# Designing a minibinder for the CapF C-terminal domain-containing protein

Our target is the capsular polysaccharide assembling protein CapF C-terminal domain-containing protein.

Target sequence: MIQVETLELQGQDERGSNYNWDCSRKGNFILCYRKAGTTSGQHYHEGKNANKNPEIMFLLEGECWMHWSHLEQRKIESIRVKAPARIEIPSMLWHELEAISDCTFIELNSIADVREDSIRVWREDFVQGK

Starting binder: GRMSKEQFNKIKSLSDELEENGFDSEAISQLAEVVNTLSEEDYGQMKELAAELEAAETDEEKAEVLDKLLNLFYILVIV

A model of the two together, with the target as the first chain:
């Protein structure tokens, strides 16, 4: 299942707020912007790339649905995520992000990691068992 | 509009062929043809890279351009 952790508020005043997290992952990360109403993903990762086992994302701004399913069950479940949040996606889990608002997030992986370890399964094919 | 399943699968298959089997000019032409069917608004940069791939003369130049094209392609399918 997808794990979602709301980041802990460190402090707040009239200027805004601070949140804190701890992460040891290093590398070239991807900063993504998504317009409200769009979808991304429809794939899973086999976990052969360390930065996709698990995939770690930070939702920095906005709100989204994370749609997911175990490959063998083919029943899509959904979790609503509000920034700021950490999202962990285990290997062998089909997933899709649907932006409810405009979203900003960081994937803690590179494009090379994506190219090495992503298997596309379109939503319509997935629900049909293909 | 967004890339269709058919367009995606053709681009993936042709790019895999080029990476595994070398830069056959017919395969390059077929890849560019599929990329040119994509919308200019959403995929204009991919179209530019496909034209560069067709124009490249050495295998080193072709590999460099294909790498850029694939990086952009995978960006468009990332979560």
């Amino acid at each position: 299942m997808i794990q979602v952790e709301t980041l802990e508020l460190q402090g707040q005043d009239e200027r805004g707020s601070n949140y804190n997290w701890d992460c040891s992952r290093k590398g070239n990360f991807i900063l993504c912007y998504r317009k409200a109403g769009t979808t991304s993903g429809q794939h899973y990762h086999e976990g052969k790339n360390a930065n996709k086992n698990p995939e770690i994302m930070f939702l920095l701004e906005g709100e989204c649905w994370m749609h997911w399913s175990h490959l063998e069950q083919r029943k899509i479940e959904s979790i609503r995520v509000k920034a700021p949040a950490r999202i962990e996606i285990p290997s062998m889990l089909w997933h899709e992000l649907e932006a409810i608002s405009d979203c900003t997030f960081i994937e803690l992986n590179s494009i090379a990691d994506v190219r090495e370890d992503s298997i596309r399964v379109w939503r319509e094919d997935f629900v049909q068992g293909k | 509009g967004r890339m269709s399943k058919e367009q995606f699968n053709k681009i993936k298959s042709l790019s895999d062929e080029l990476e595994e089997n070398g830069f056959d000019s017919e395969a390059i032409s077929q890849l560019a043809e599929v990329v040119n069917t994509l919308s200019e608004e959403d995929y204009g940069q991919m179209k530019e890279l496909a034209a560069e791939l067709e124009a490249a003369e050495t295998d080193e130049e072709k590999a460099e351009v294909l790498d850029k094209l694939l990086n952009l392609f995978y960006i468009l399918v990332i979560v």

Every structure and binding effect here is a model's prediction, not an experimental finding.

## 1. K5Q and F8K

We begin in the binder's first helix. K5 rests on the target's W122 and forms a salt bridge with its D125, while F8 lies against its R120 and W122. With K5Q and F8K, predicted affinity is lower than at the start. No reliable pose emerges. Losing an aromatic contact and a charge pair could explain this, but we cannot separate them.

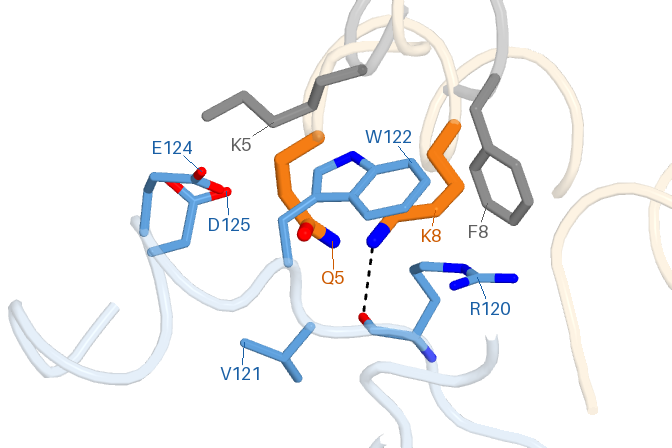
K5Q and F8K near target R120, W122 and D125, with old side chains gray, new ones orange and target residues blue. Each close-up shows one of several predicted models, with close polar atoms joined by dashes; the text counts only contacts that most of the models share.

## 2. K5H and I75N

Next we pair K5H with I75N, replacing a fourth-helix residue that touches target I111. As a result, predicted affinity is gained, and we keep both mutations. H5 retains the W122 contact without the salt bridge, and N75 only grazes I111. Binder V77 now reaches target H43 and V114, and binder I78 reaches I30, so the far end may be better seated.

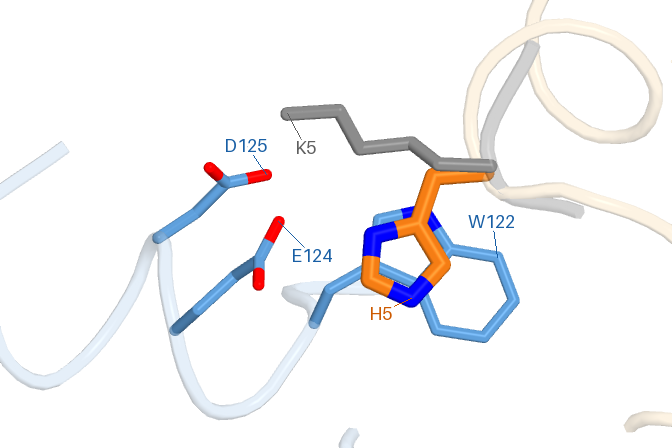
K5H beside target W122, E124 and D125.

## 3. H5N and F8Y

Binder H5 and F8 both touch target W122, and F8 also meets R120. Taken together, H5N and F8Y appear to disfavor predicted binding. N5 adds hydrogen bonds to target W122 and D125, but Y8 keeps only R120. Perhaps the new bonds cannot repay the lost aromatic contact.

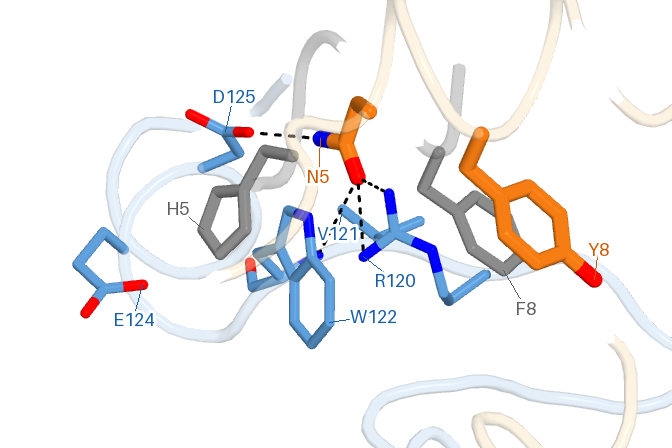
H5N and F8Y near target R120, W122 and D125.

## 4. F8L and L70M

This candidate changes F8, against target R120 and W122, and L70, against target R115. Provided F8L and L70M are present, the binder's hold is expected to loosen sharply. The model cannot place the binder with confidence. Both replacements are hydrophobic, so shape may matter at one or both sites.

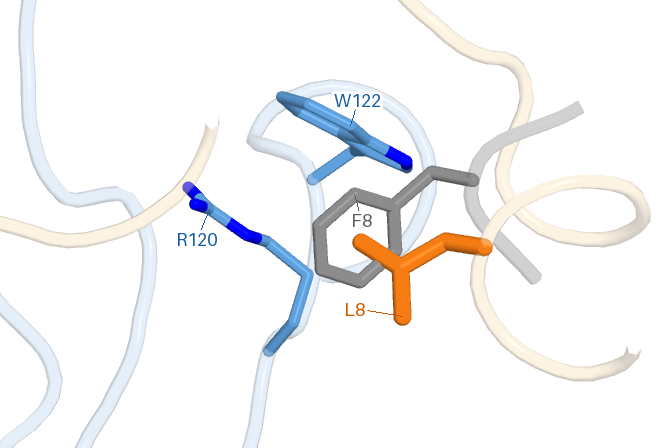
F8L beside target R120 and W122.

## 5. H5V

Now we change only H5, which leans on target W122. The H5V variant's predicted affinity probably sinks below that of the best design so far. Valine touches target R120 and W122, but binder F8 leaves W122, and both D67's salt bridge and N71's hydrogen bond to target R115 disappear. The small, branched side chain seems to shift the whole pose.

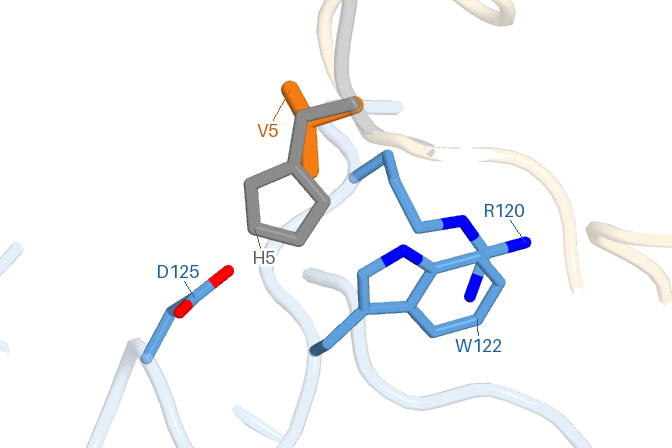
H5V near target R120, W122 and D125, with the old binder laid onto the new pose.

## 6. S4Y and D67Y

Binder S4 has no lasting target contact, whereas D67 holds target R115 through a salt bridge and a backbone hydrogen bond. Modelling S4Y with D67Y suggests poorer binding. No dependable pose appears. Tyrosine cannot supply aspartate's charge, a plausible cause, though S4Y may contribute.

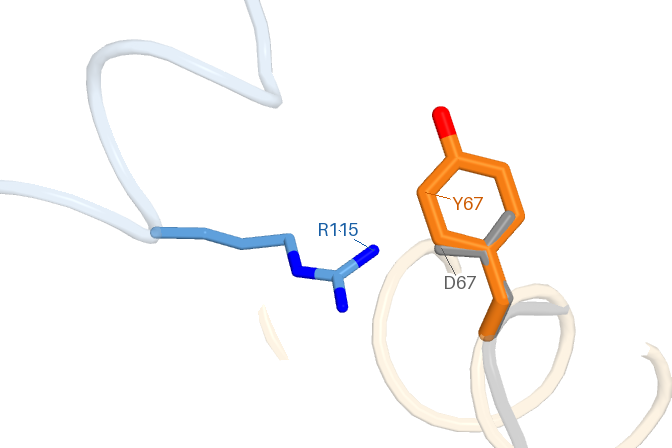
D67Y beside target R115, with the variant laid onto the earlier design's pose.

## 7. L70F

Binder L70 sits against target R115. For variant L70F, predicted affinity is lower than for the best design so far. F70 hardly reaches R115, and binder E19 loses its salt bridge to that arginine. The rigid ring may fit poorly here.

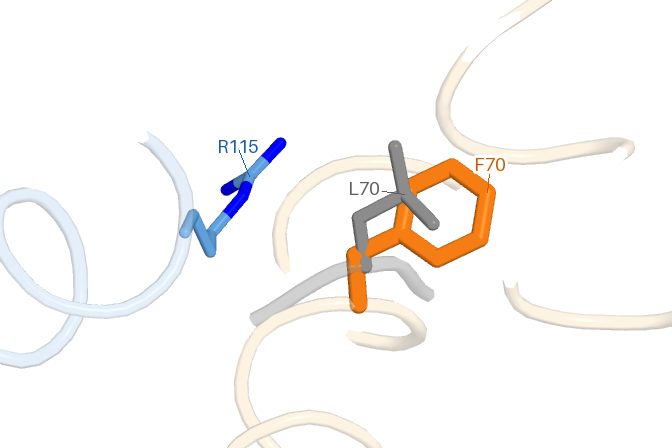
L70F beside target R115.

## 8. D67Q and V79R

D67 pairs with target R115. The binder's last residue, V79, nestles against target S40, M57 and L97, its backbone hydrogen-bonding to H43, H95 and E107. As a result of D67Q and V79R, much predicted affinity is lost. With no trustworthy pose, we can only suspect the missing negative charge, a bulky cation in a partly hydrophobic pocket, or both.

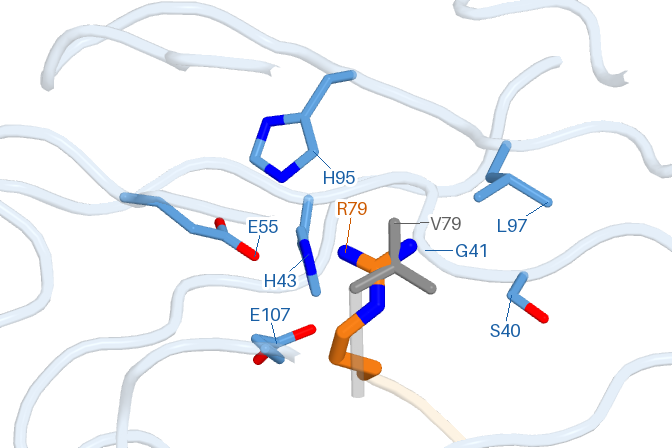
V79R among target S40, H43, H95, L97 and E107, with the variant laid onto the earlier design's pose.

## 9. V77M and V79I

V79 occupies that same pocket, and binder V77 touches target H43 and V114. Taken together, V77M and V79I appear to favor predicted binding, and both carry forward. M77 lies along target H43, S118 and R120, while I79 keeps S40, M57 and L97. Slightly larger hydrophobic side chains may fill the space better, though neither earns the credit alone.

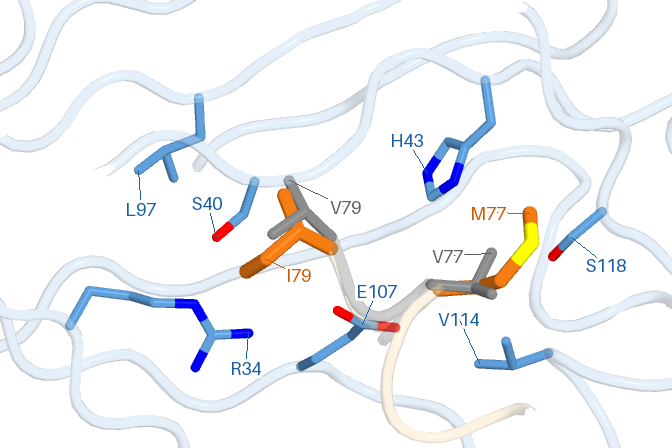
V77M and V79I among target S40, H43, L97, V114 and S118.

## 10. L76E

Binder L76 contacts target R120 through a backbone hydrogen bond. Provided L76E is present, the binder's hold is predicted to tighten greatly, so we adopt it. The backbone bond stays, binder Y74 gains target I111, and M77 gains target I119. A negative charge near R120 plausibly helps, but no salt bridge appears, and the contacts do not fully explain so large a gain.

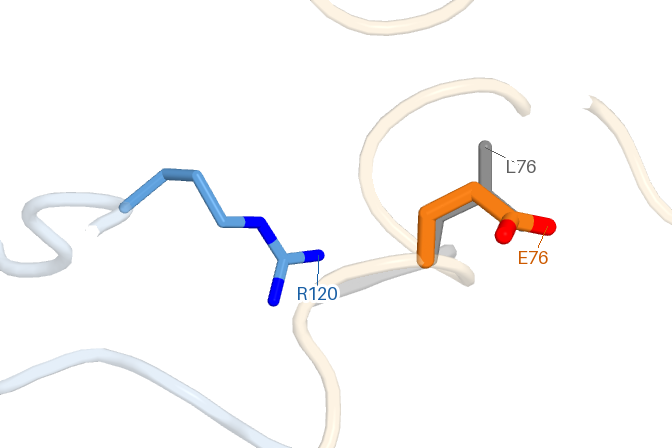
L76E beside target R120.

## 11. H5E and E76F

H5 now touches target W122 and hydrogen-bonds to E124, while E76's backbone binds target R120. With H5E and E76F, predicted affinity probably sinks far below that of the best design so far. E5 loses the E124 bond, and F76 settles against R120 and W122. Placing an acid near E124 while removing one near R120 may be doubly unfavorable.

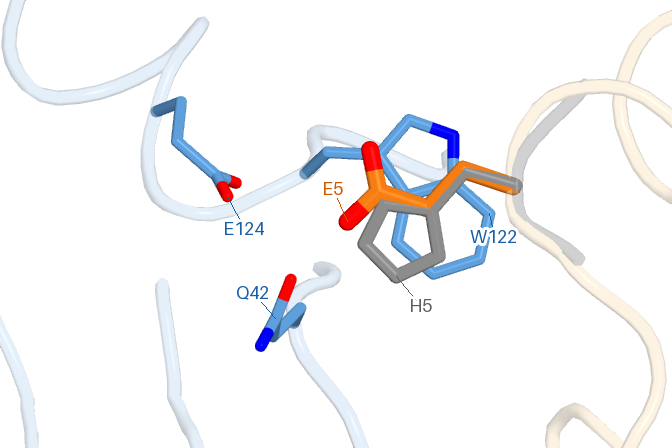
H5E near target Q42, W122 and E124.

## 12. E19S and N75D

Binder E19 and N75 only brush target R115 and I111, respectively. Modelling E19S with N75D suggests essentially unchanged binding, and we keep neither. S19 makes no lasting contact, and D75 still skims I111. Binder E76 gains a salt bridge to target R120 as Y74 leaves I111. Both mutated positions seem peripheral.

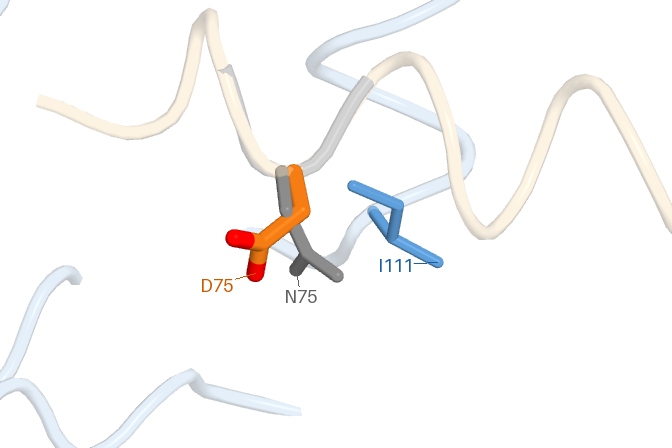
N75D beside target I111.

## 13. D67Q and Y74D

D67 pairs with target R115, and binder Y74 lies against both R115 and I111. For the variant with D67Q and Y74D, predicted affinity is far lower than for the best design so far. D74 forms its own salt bridge to R115, but Q67 disengages, and binder H5 loses target W122 and E124. Relocating the charge apparently cannot replace the original arrangement.

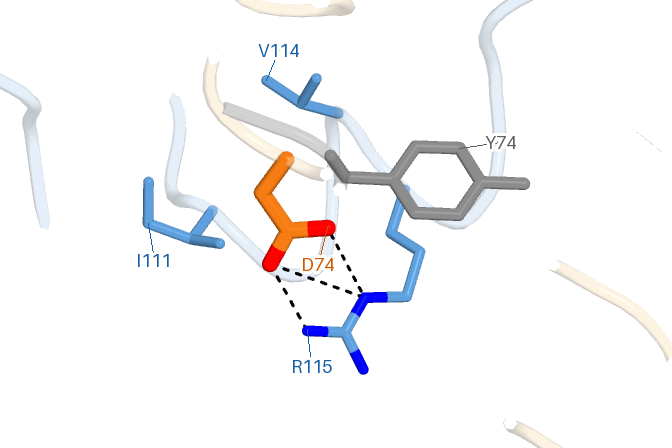
Y74D near target I111, V114 and R115.

## 14. F8Q and I78F

Binder F8 covers target R120 and W122, and I78 meets target I30 and I111. As a result of F8Q and I78F, predicted affinity drops steeply. F78 adds target V114, but Q8 scarcely touches either old partner. Losing the ring at position 8 is a likely cause, although the bulkier F78 could also disturb the fit.

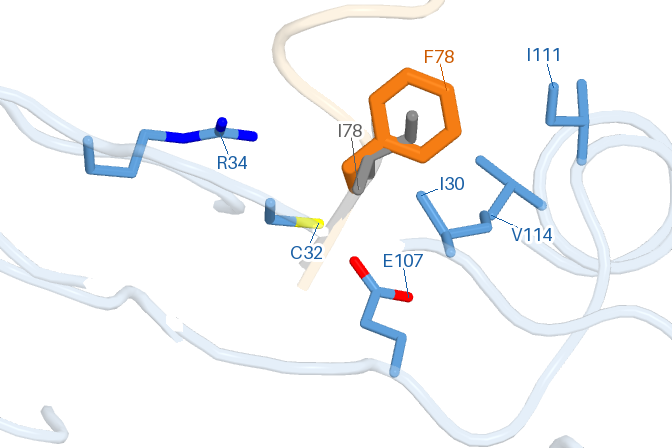
I78F among target I30, R34, I111 and V114.

## 15. I78T

We return to I78, against target I30 and I111. Taken on its own, I78T appears neutral for predicted binding, and we retain isoleucine. Threonine gives up both hydrophobic contacts and hydrogen-bonds to target R34, perhaps an even trade.

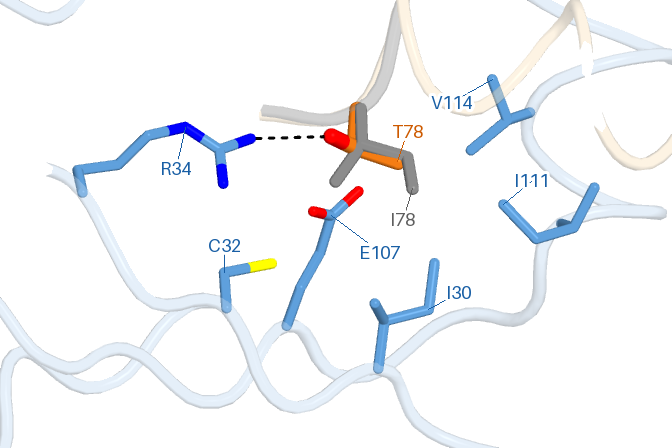
I78T among target I30, R34 and I111.

## 16. H5F and L70Q

H5 engages target W122 and E124, while L70 now only grazes target R115. Provided H5F and L70Q are present, the binder's hold is expected to loosen greatly. Q70 rests on R115, but F5 makes only glancing contacts, and binder F8 and N9 both lose W122. Phenylalanine lacks histidine's hydrogen-bonding nitrogens, which may matter, though L70Q could share responsibility.

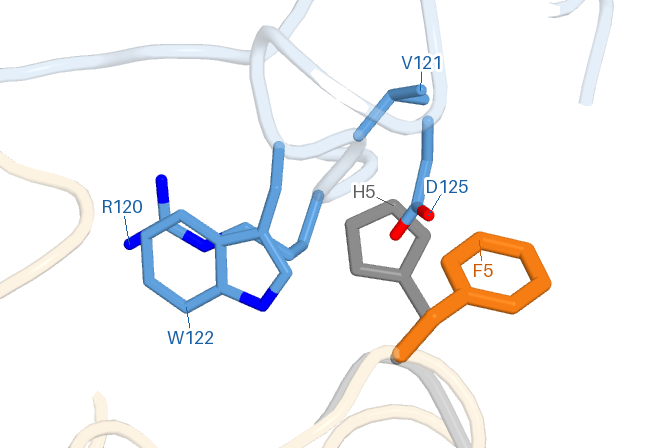
H5F near target R120, W122 and D125, with the old binder laid onto the new pose.

## What this target wants

The best design overall is candidate 10, carrying K5H, I75N, L76E, V77M and V79I. Its interface is confidently modelled, and its predicted binding is far better than at the start.

Final binder: GRMSHEQFNKIKSLSDELEENGFDSEAISQLAEVVNTLSEEDYGQMKELAAELEAAETDEEKAEVLDKLLNLFYNEMII

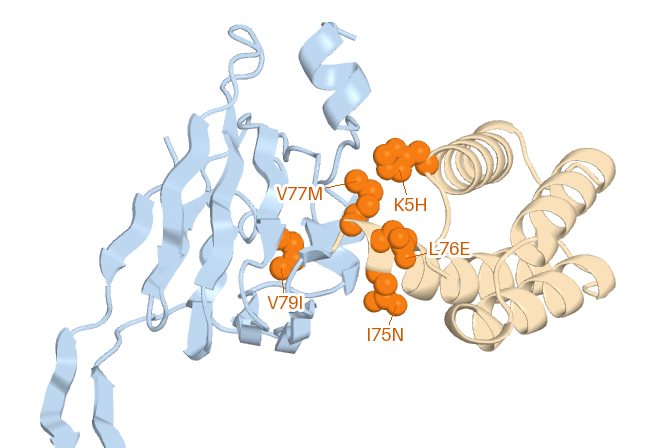
The final complex, with the target pale blue, the binder pale orange and side chains that differ from the start as orange spheres.

The predictions favor three anchors. Around target W122, they favor histidine at binder position 5 and phenylalanine at 8. Every candidate that replaces either fares worse, though only H5V is tested alone. Around target R115, they favor an acidic D67, a hydrogen-bonding N71 and an aromatic Y74, with leucine nearby at 70.

At the binder's far end, they favor glutamate at 76 near target R120, the clearest single gain, along with a flexible hydrophobic methionine at 77. They also favor a branched hydrophobic residue at 79, against target M57 and L97, with its backbone bonded to H43, H95 and E107. Binder positions 19 and 75 seem tolerant, and 78 accepts isoleucine or threonine.

The models argue against valine at 5 and phenylalanine at 70. From paired mutations, they also caution against removing the charge at 67 or 76, or placing arginine at 79. An extra hydrogen bond or salt bridge does not by itself promise better predicted binding, especially when an existing anchor slips.